# Substitutions in a nanobody against a PqqD family protein

The nanobody covers a surface of two parts on its target, a PqqD family protein from Pseudonocardiaceae. One is a strand whose backbone is available for hydrogen bonding. The other is a neighbouring patch of helices and loops, where hydrophobic side chains sit among charged ones.

Target sequence: MRVRLEQPLTAEVDAEGRLMLIVPGTGASFRFEAEHTGMWIALRRHGGRLDEASRALARRWDVELSAVREDLGRWVSHLCAIGLAHLD

Starting nanobody: EVQLLESGGGEVQPGGSLRLSCAASGFIFKISAMSWYRQAPGKQREWVSVIDSDGSTNYAESVKGRFTISRDNAKNTLYLQMSSLRAEDTAVYYCAKIISALVDNPNGANQYWGQGTLVTVKP

In silico complex, binder last:
């Protein structure tokens, strides 16, 4: 399963490591937390492939793969619900 | 499923102290930023404090020096130690896991909430 953006986004990371996603057309901005920065980077690095991103995060965070799949899946579902992404 | 359960609320005299707890389950607690919010009667929910996974903290100006947020990752538990309580601290206090906030409206955040615990500071 792969996460696709509905449109290009600007991504910024603040001094505290928190992710901000900005919709260029409307200027709407969404702030997330540092764990979502990690999730975003893993998804972008792995072409939006949930399984590959999850394995990378499980290693990085030293947590069980099943727990990462659940938490990453939940965040991706939120991105879809607010109209930023969809699943192929 | 994300579950957050607050406890420790009650009645207290001005100048008193309370310690709130939040038991968390259904997500990876140790990597998550965790927050406290509160809602006074007739008011919007307002942010109180945040603690990041690395232990870094921040506070609303109205509670700095009086409230201390902390976490115990082994117990999946978030705490709020409240001291020097005032009547304006009377509110329902909510444990929160933040998902997102609109930058122009930080009180419009999307997050998981507990049911809340009532803190009443007597006049």
């Amino acid at each position: 399963m792969r996460v696709r953006l509905e449109q290009p986004l600007t991504a910024e990371v603040d001094a505290e490591g928190r992710l901000m996603l900005i919709v260029p057309g409307t200027g709407a901005s969404f702030r997330f937390e540092a764990e979502h920065t990690g999730m975003w980077i893993a998804l972008r690095r792995h072409g939006g492939r949930l399984d590959e991103a999850s394995r990378a995060l499980a290693r990085r965070w030293d947590v069980e793969l099943s727990a990462v799949r659940e938490d990453l899946g939940r965040w991706v579902s939120h991105l879809c619900a607010i109209g930023l992404a969809h699943l192929d | 499923e994300v579950q957050l359960l607050e406890s420790g609320g009650g009645e207290v005299q001005p100048g008193g102290s309370l310690r709130l707890s939040c038991a968390a389950s259904g997500f990876i607690f140790k990597i998550s930023a965790m927050s406290w919010y509160r809602q006074a009667p007739g008011k919007q929910r307002e942010w109180v404090s945040v603690i990041d996974s690395d232990g870094s903290t921040n506070y609303a100006e109205s509670v700095k020096g009086r409230f201390t947020i902390s976490r115990d990752n082994a117990k999946n538990t978030l705490y709020l130690q409240m001291s020097s309580l005032r009547a304006e601290d009377t509110a329902v206090y909510y444990c929160a896991k933040i998902i997102s906030a609109l930058v122009d409206n930080p009180n419009g955040a999307n997050q998981y909430w507990g049911q809340g615990t009532l803190v009443t500071v007597k006049p």

Residues are numbered sequentially along each chain, without an antibody numbering scheme. In the starting complex, the binder's CDR3 pairs with the target strand at S29 and R31 and also meets target F32, E33, E35 and H78. CDR1 lies across the helical patch, reaching target W61, V63, A67, V68, D71 and R74.

All structures and binding outcomes here are computed predictions, and none has been measured. Each mutant is compared with the working design, the best sequence so far, which at first is the starting nanobody.

## A101->Y

A101->Y in CDR3 leaves predicted affinity about where it was. The alanine forms a main-chain hydrogen bond with the backbone of target R31. Tyrosine keeps that bond, adds another to R31 and rests against it. The extra contacts bring no evident benefit, and the working design keeps alanine.

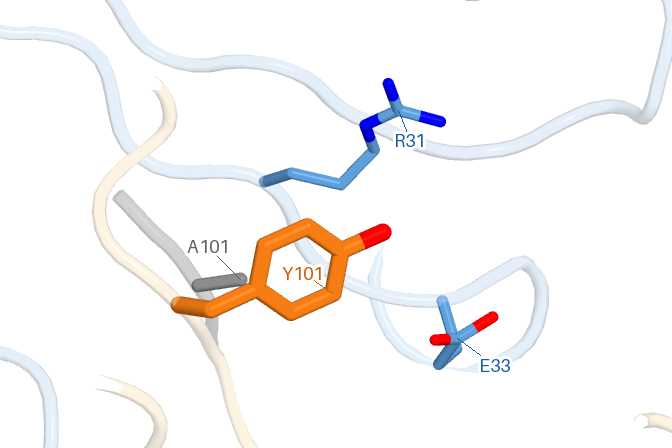
A101->Y beside target R31 and E33, with the old side chain in gray, the new one in orange and target residues in blue. The close-ups each come from a single predicted structure, whose polar contacts are dashed; the description keeps to bonds found in a majority of the models.

## I99->E

The CDR3 mutant I99->E is expected to bind about as well as the working design. Isoleucine lies against target H78, whereas glutamate lies against target H36. Elsewhere, binder I31 gains contact with target E35, binder A33 loses its backbone hydrogen bond to E35, and binder Y112 leaves target R74. These shifts may roughly cancel, and the substitution is not kept.

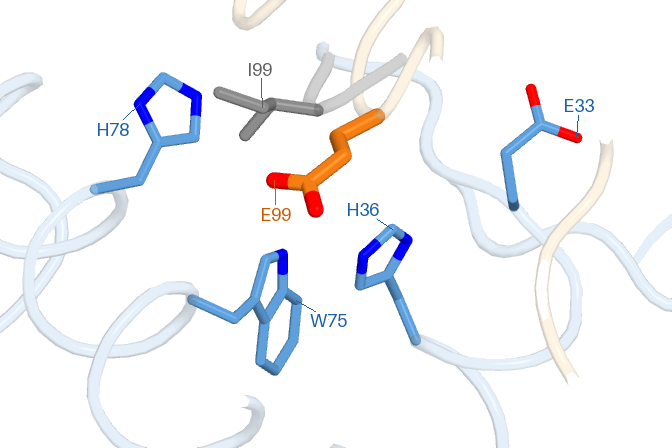
I99->E with target E33, H36, W75 and H78.

## I28->L

Predicted affinity is lower with I28->L in CDR1. The isoleucine sits against target V63, A67, V68 and D71, and its backbone hydrogen-bonds to D71. Leucine preserves all of this and also reaches target W61, while binder I31 picks up target E35. The contacts do not explain the decline, though a difference in shape may contribute. Isoleucine stays.

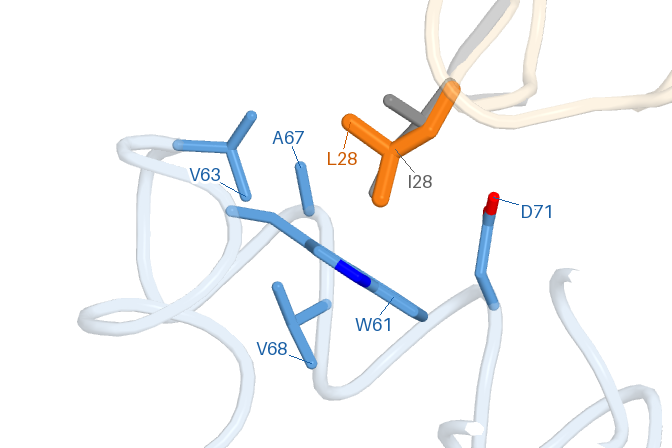
I28->L among target W61, V63, A67, V68 and D71.

## I31->F

I31->F, also in CDR1, is expected to give a far weaker binder. The isoleucine makes a hydrophobic contact with target W61. With phenylalanine, the nanobody cannot be placed reliably on the target, so its new contacts are unknown. A rigid ring may be too large for the space beside the tryptophan, and the mutant is dropped.

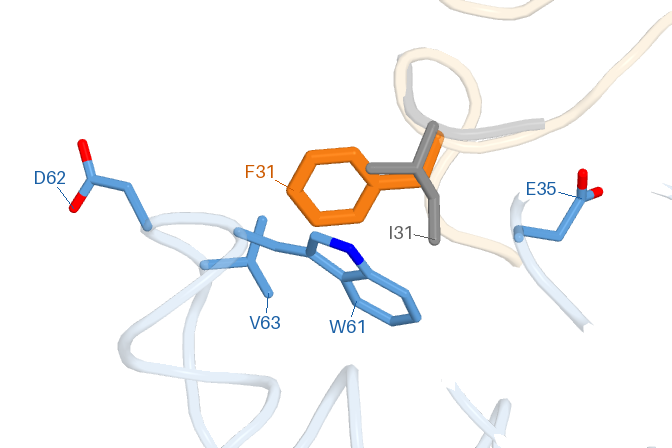
The I31->F mutant laid onto the working design's pose, with target E35, W61, D62 and V63.

## I28->P

With I28->P, predicted affinity is much lower. Isoleucine offers both a side chain for the patch around target V68 and a backbone hydrogen bond to target D71, while the proline mutant yields no trustworthy complex. Proline lacks an amide hydrogen and restricts the backbone, so it could disturb both the bond and the shape of CDR1. The working design is unchanged.

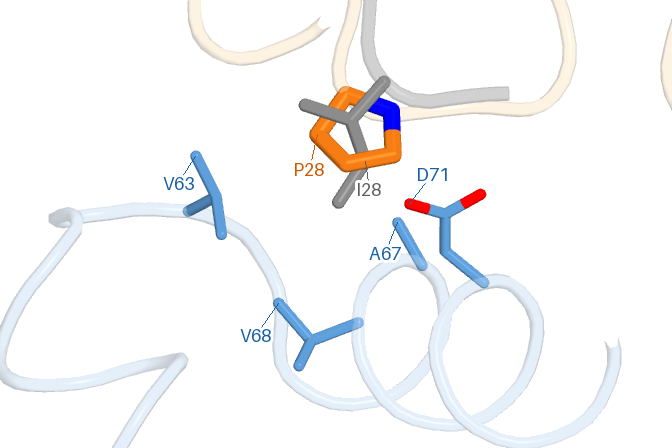
I28->P with target V63, A67, V68 and D71.

## I28->F

The I28->F mutant is expected to be a much weaker binder. Its placement is too uncertain to show what replaces the isoleucine's contacts with target V63, A67, V68 and D71. Phenylalanine is amply hydrophobic, which suggests that size and shape also matter on this patch. It is set aside.

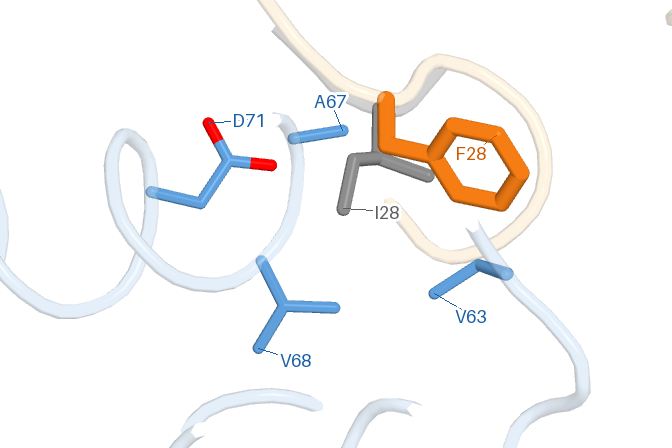
I28->F with target V63, A67, V68 and D71.

## S32->R

S32->R in CDR1 lowers predicted affinity sharply. The serine only grazes target E35. Arginine might seem a natural partner for that acid, but the mutant has no dependable modelled position on the target. Its long side chain may be hard to accommodate here, and serine remains.

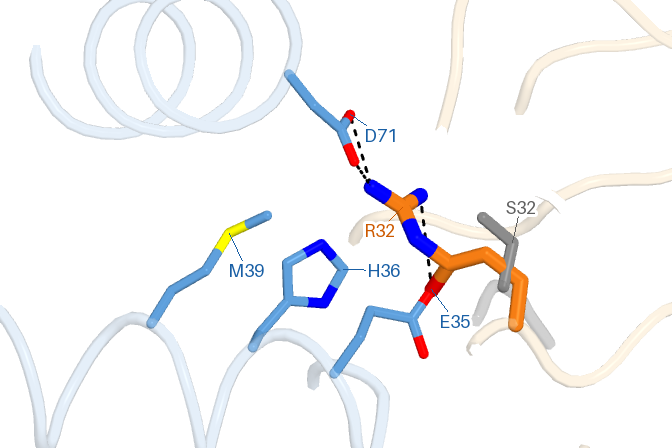
S32->R near target E35, H36, M39 and D71.

## I31->L

A weaker binder is expected from I31->L. Leucine touches target W61, as isoleucine does, but the backbone hydrogen bond to target E35 moves from binder A33 to binder S32. This hints that a differently branched side chain shifts the loop. Together with the phenylalanine result, it suggests a site sensitive to shape, and I31 is retained.

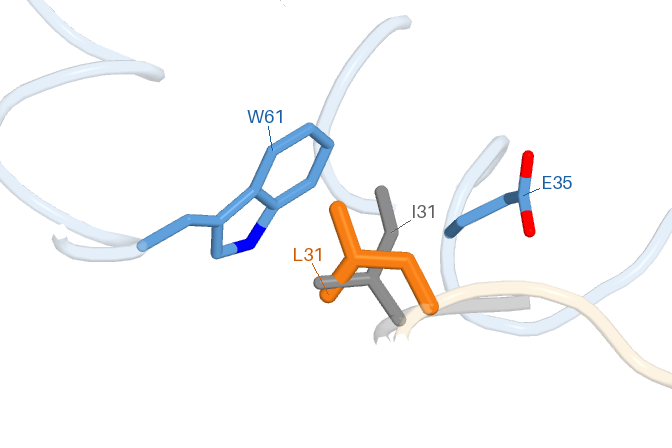
I31->L next to target E35 and W61.

## A101->I

A101->I is expected to make a stronger binder. The contacts do not show why, since both residues form the same main-chain hydrogen bond with target R31. One possibility is that isoleucine, which unlike alanine or tyrosine branches at its beta carbon, helps hold CDR3 in the extended form needed for strand pairing. This mutant becomes the working design.

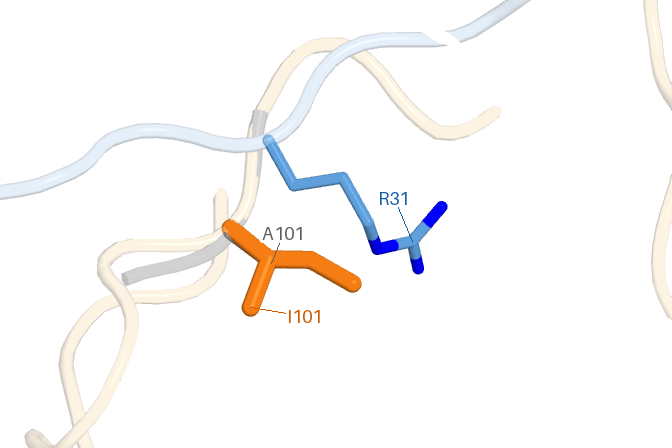
A101->I beside target R31.

## F27->N

Predicted affinity is far lower for F27->N in CDR1. The phenylalanine only brushes target D71 and R74, and asparagine meets target E64 instead.

The change spreads well beyond that position. Binder G26 and A33 lose their backbone hydrogen bonds to target R74 and E35, respectively, and binder I28 trades target V63 for W61. Binder S32 gains a hydrogen bond to target E35, and binder K97 a salt bridge to target D71, but these evidently do not compensate. F27 may support the conformation of CDR1, and it stays in place.

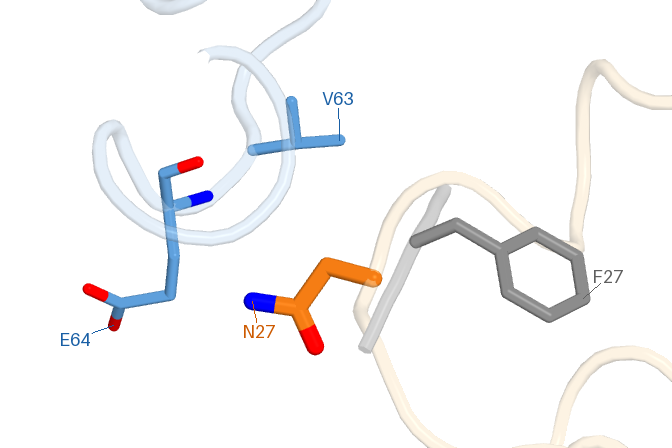
F27->N with the previous binder laid onto the new pose, near target V63 and E64.

## S32->R with I101 present

On the working design that carries I101, S32->R is again expected to be a far weaker binder. Serine's light touch on target E35 gives way to a complex too uncertain to interpret. The gain in CDR3 does not appear to make CDR1 more tolerant of arginine, and the mutant is discarded.

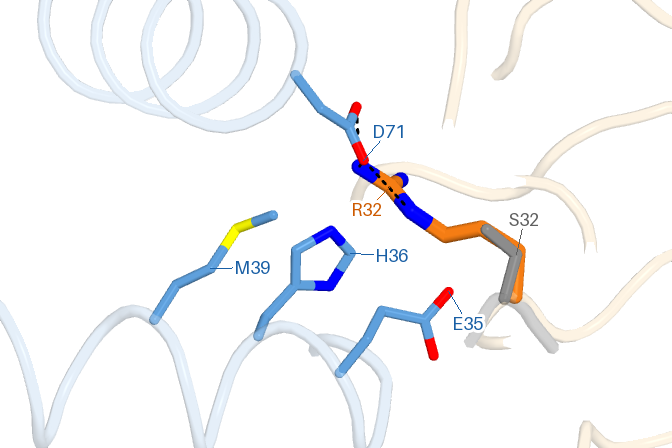
S32->R with target E35, H36, M39 and D71.

## Q111->A

Predicted affinity is higher with Q111->A in CDR3. Neither glutamine nor alanine touches the target consistently, so the contacts offer no explanation. Removing a flexible polar side chain might change how the loop settles. A111 joins I101 in the working design.

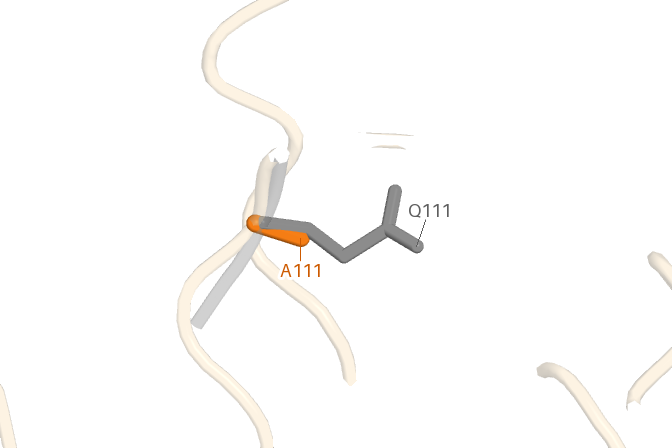
Q111->A, with no target residue close enough to be drawn.

## A109->V

The A109->V mutant is expected to be a stronger binder. This CDR3 position has no persistent contact with the target before or after the substitution. It adjoins binder N110, which rests on target H78, so a branched side chain could help by steadying that stretch, although the contacts give no direct evidence. The working design now carries I101, V109 and A111.

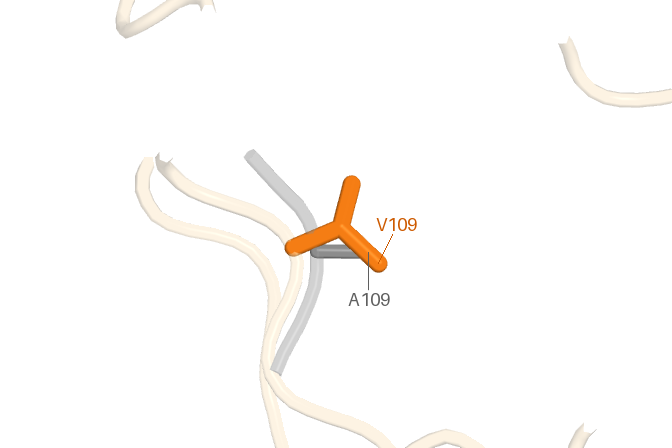
A109->V, with no target residue near enough to appear.

## L102->Y

L102->Y in CDR3 makes little difference to predicted affinity. Leucine lies against F30 on the target strand, and tyrosine keeps that contact while extending to target A28. There seems to be room for a ring here but no reward for it, so leucine is kept.

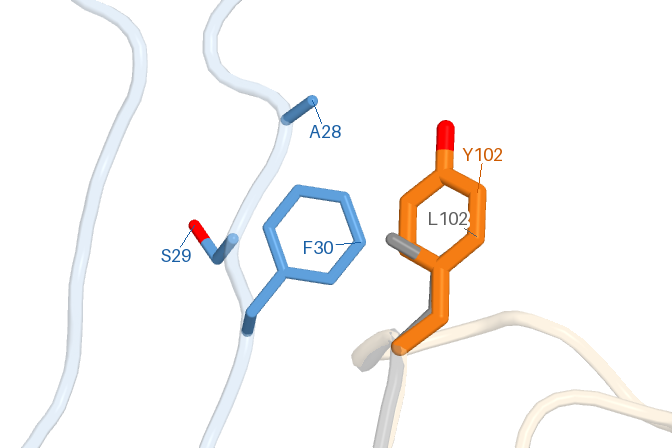
L102->Y along target A28, S29 and F30.

## I99->P

I99->P is expected to be neither a stronger nor a weaker binder. Proline preserves the isoleucine's contact with target H78 and adds a backbone hydrogen bond to target W75, while binder I98 loses touch with target E33. With glutamate also tolerated, position 99 appears to depend little on one particular side chain. The substitution is not carried forward.

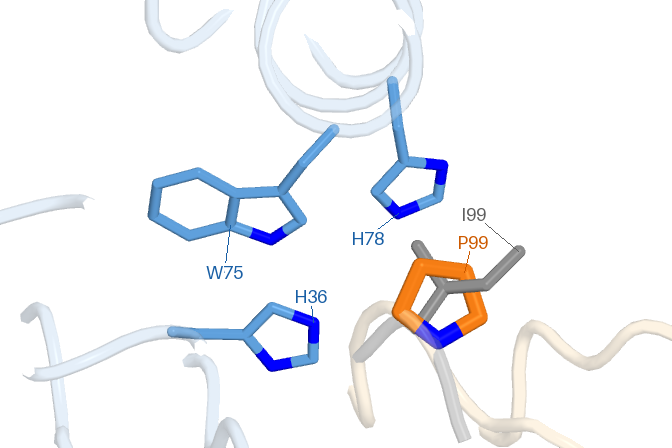
I99->P among target H36, W75 and H78.

## I28->L with I101, V109 and A111 present

In this background, I28->L leaves predicted affinity essentially unchanged. Leucine matches the isoleucine's contacts with target V63, A67, V68 and D71, including the backbone hydrogen bond, and binder V103 gains a contact with target M20. The same substitution was unfavorable in the starting nanobody, so the altered CDR3 may buffer a small mismatch in CDR1. Leucine still offers no advantage, and I28 stays.

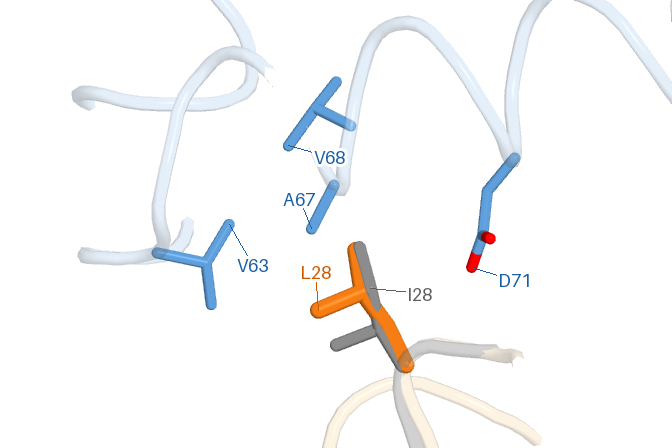
I28->L against target V63, A67, V68 and D71.

## S32->R with I101, V109 and A111 present

Predicted affinity is much lower when S32->R is made in the current working design. This time the contacts can be read. Where serine only skims target E35, arginine presses against it, forms salt bridges with target E35 and D71, and hydrogen-bonds to target H36. Binder I31, meanwhile, loses the contact with E35 that it has in the working design.

The cost of fitting a large charged group into this space and stripping away its water may outweigh the new bonds. That reading suits all the backgrounds tested, and serine is retained.

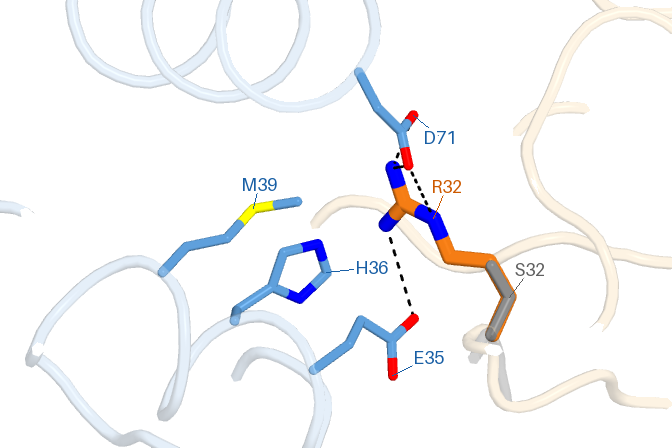
S32->R among target E35, H36, M39 and D71.

## L102->P

The L102->P mutant is expected to bind on a par with the working design. Proline touches target F30, just as leucine does. Leucine, tyrosine and proline all offer nonpolar surface to that ring, which may be all the position requires. The working design keeps leucine.

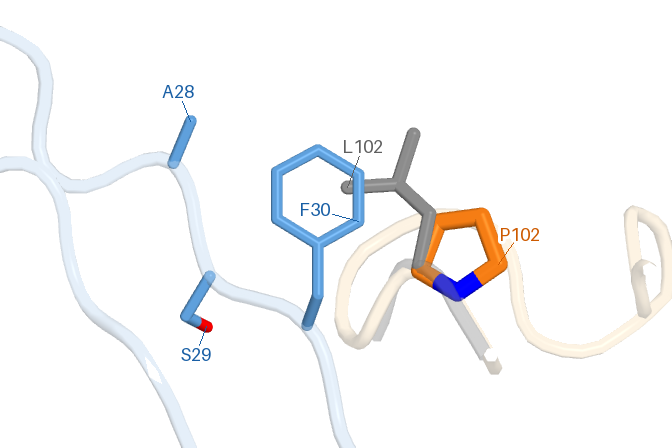
L102->P beside target A28, S29 and F30.

## The design with A101->I, A109->V and Q111->A

The best design overall combines A101->I, A109->V and Q111->A, all in CDR3. It is expected to be a far stronger binder than the starting nanobody, and its interface is modelled with confidence.

Final sequence: EVQLLESGGGEVQPGGSLRLSCAASGFIFKISAMSWYRQAPGKQREWVSVIDSDGSTNYAESVKGRFTISRDNAKNTLYLQMSSLRAEDTAVYYCAKIISILVDNPNGVNAYWGQGTLVTVKP

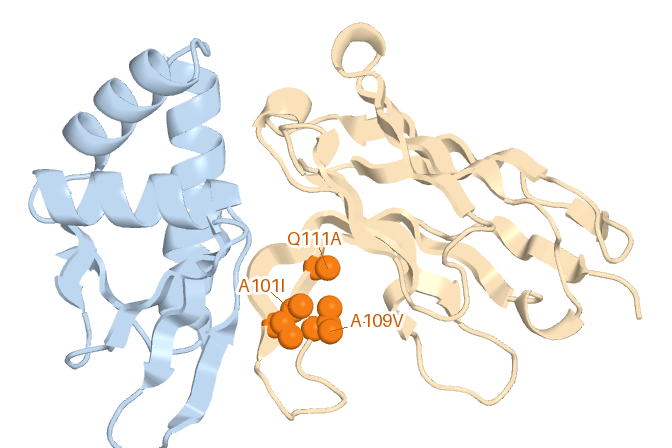
The whole final complex, with the target in pale blue, the binder in pale orange and the side chains that differ from the start as orange spheres.

## What this target wants from a binder

On the helical patch, the predictions favor medium-sized, branched hydrophobic side chains in CDR1. Binder I28 fits against target V63, A67, V68 and D71, and binder I31 against target W61 and E35. Polar links surround them: the backbones of binder G26, I28 and A33 bond to target R74, D71 and E35, respectively, and binder K30 bonds to the backbone of target D62. From CDR3, K97 forms a salt bridge with target E35.

Along the strand, the modelled interface rests on main-chain pairing of binder I101 and V103 with target R31 and S29, and isoleucine is the preferred residue of those tried at 101. Binder I99, S100 and N110 gather around target H78. Binder positions 99 and 102 accept quite different side chains, while valine at 109 and alanine at 111 are favored, probably through indirect effects on the loop.

The predictions argue against phenylalanine at binder position 28 or 31, proline at 28, asparagine in place of F27, and arginine at 32 despite the acids nearby. Even leucine is unfavorable at 31 and at best neutral at 28. Added contacts alone are a poor guide here, and the highest predicted affinity comes from leaving CDR1 intact while adjusting CDR3 around the contacts it already makes.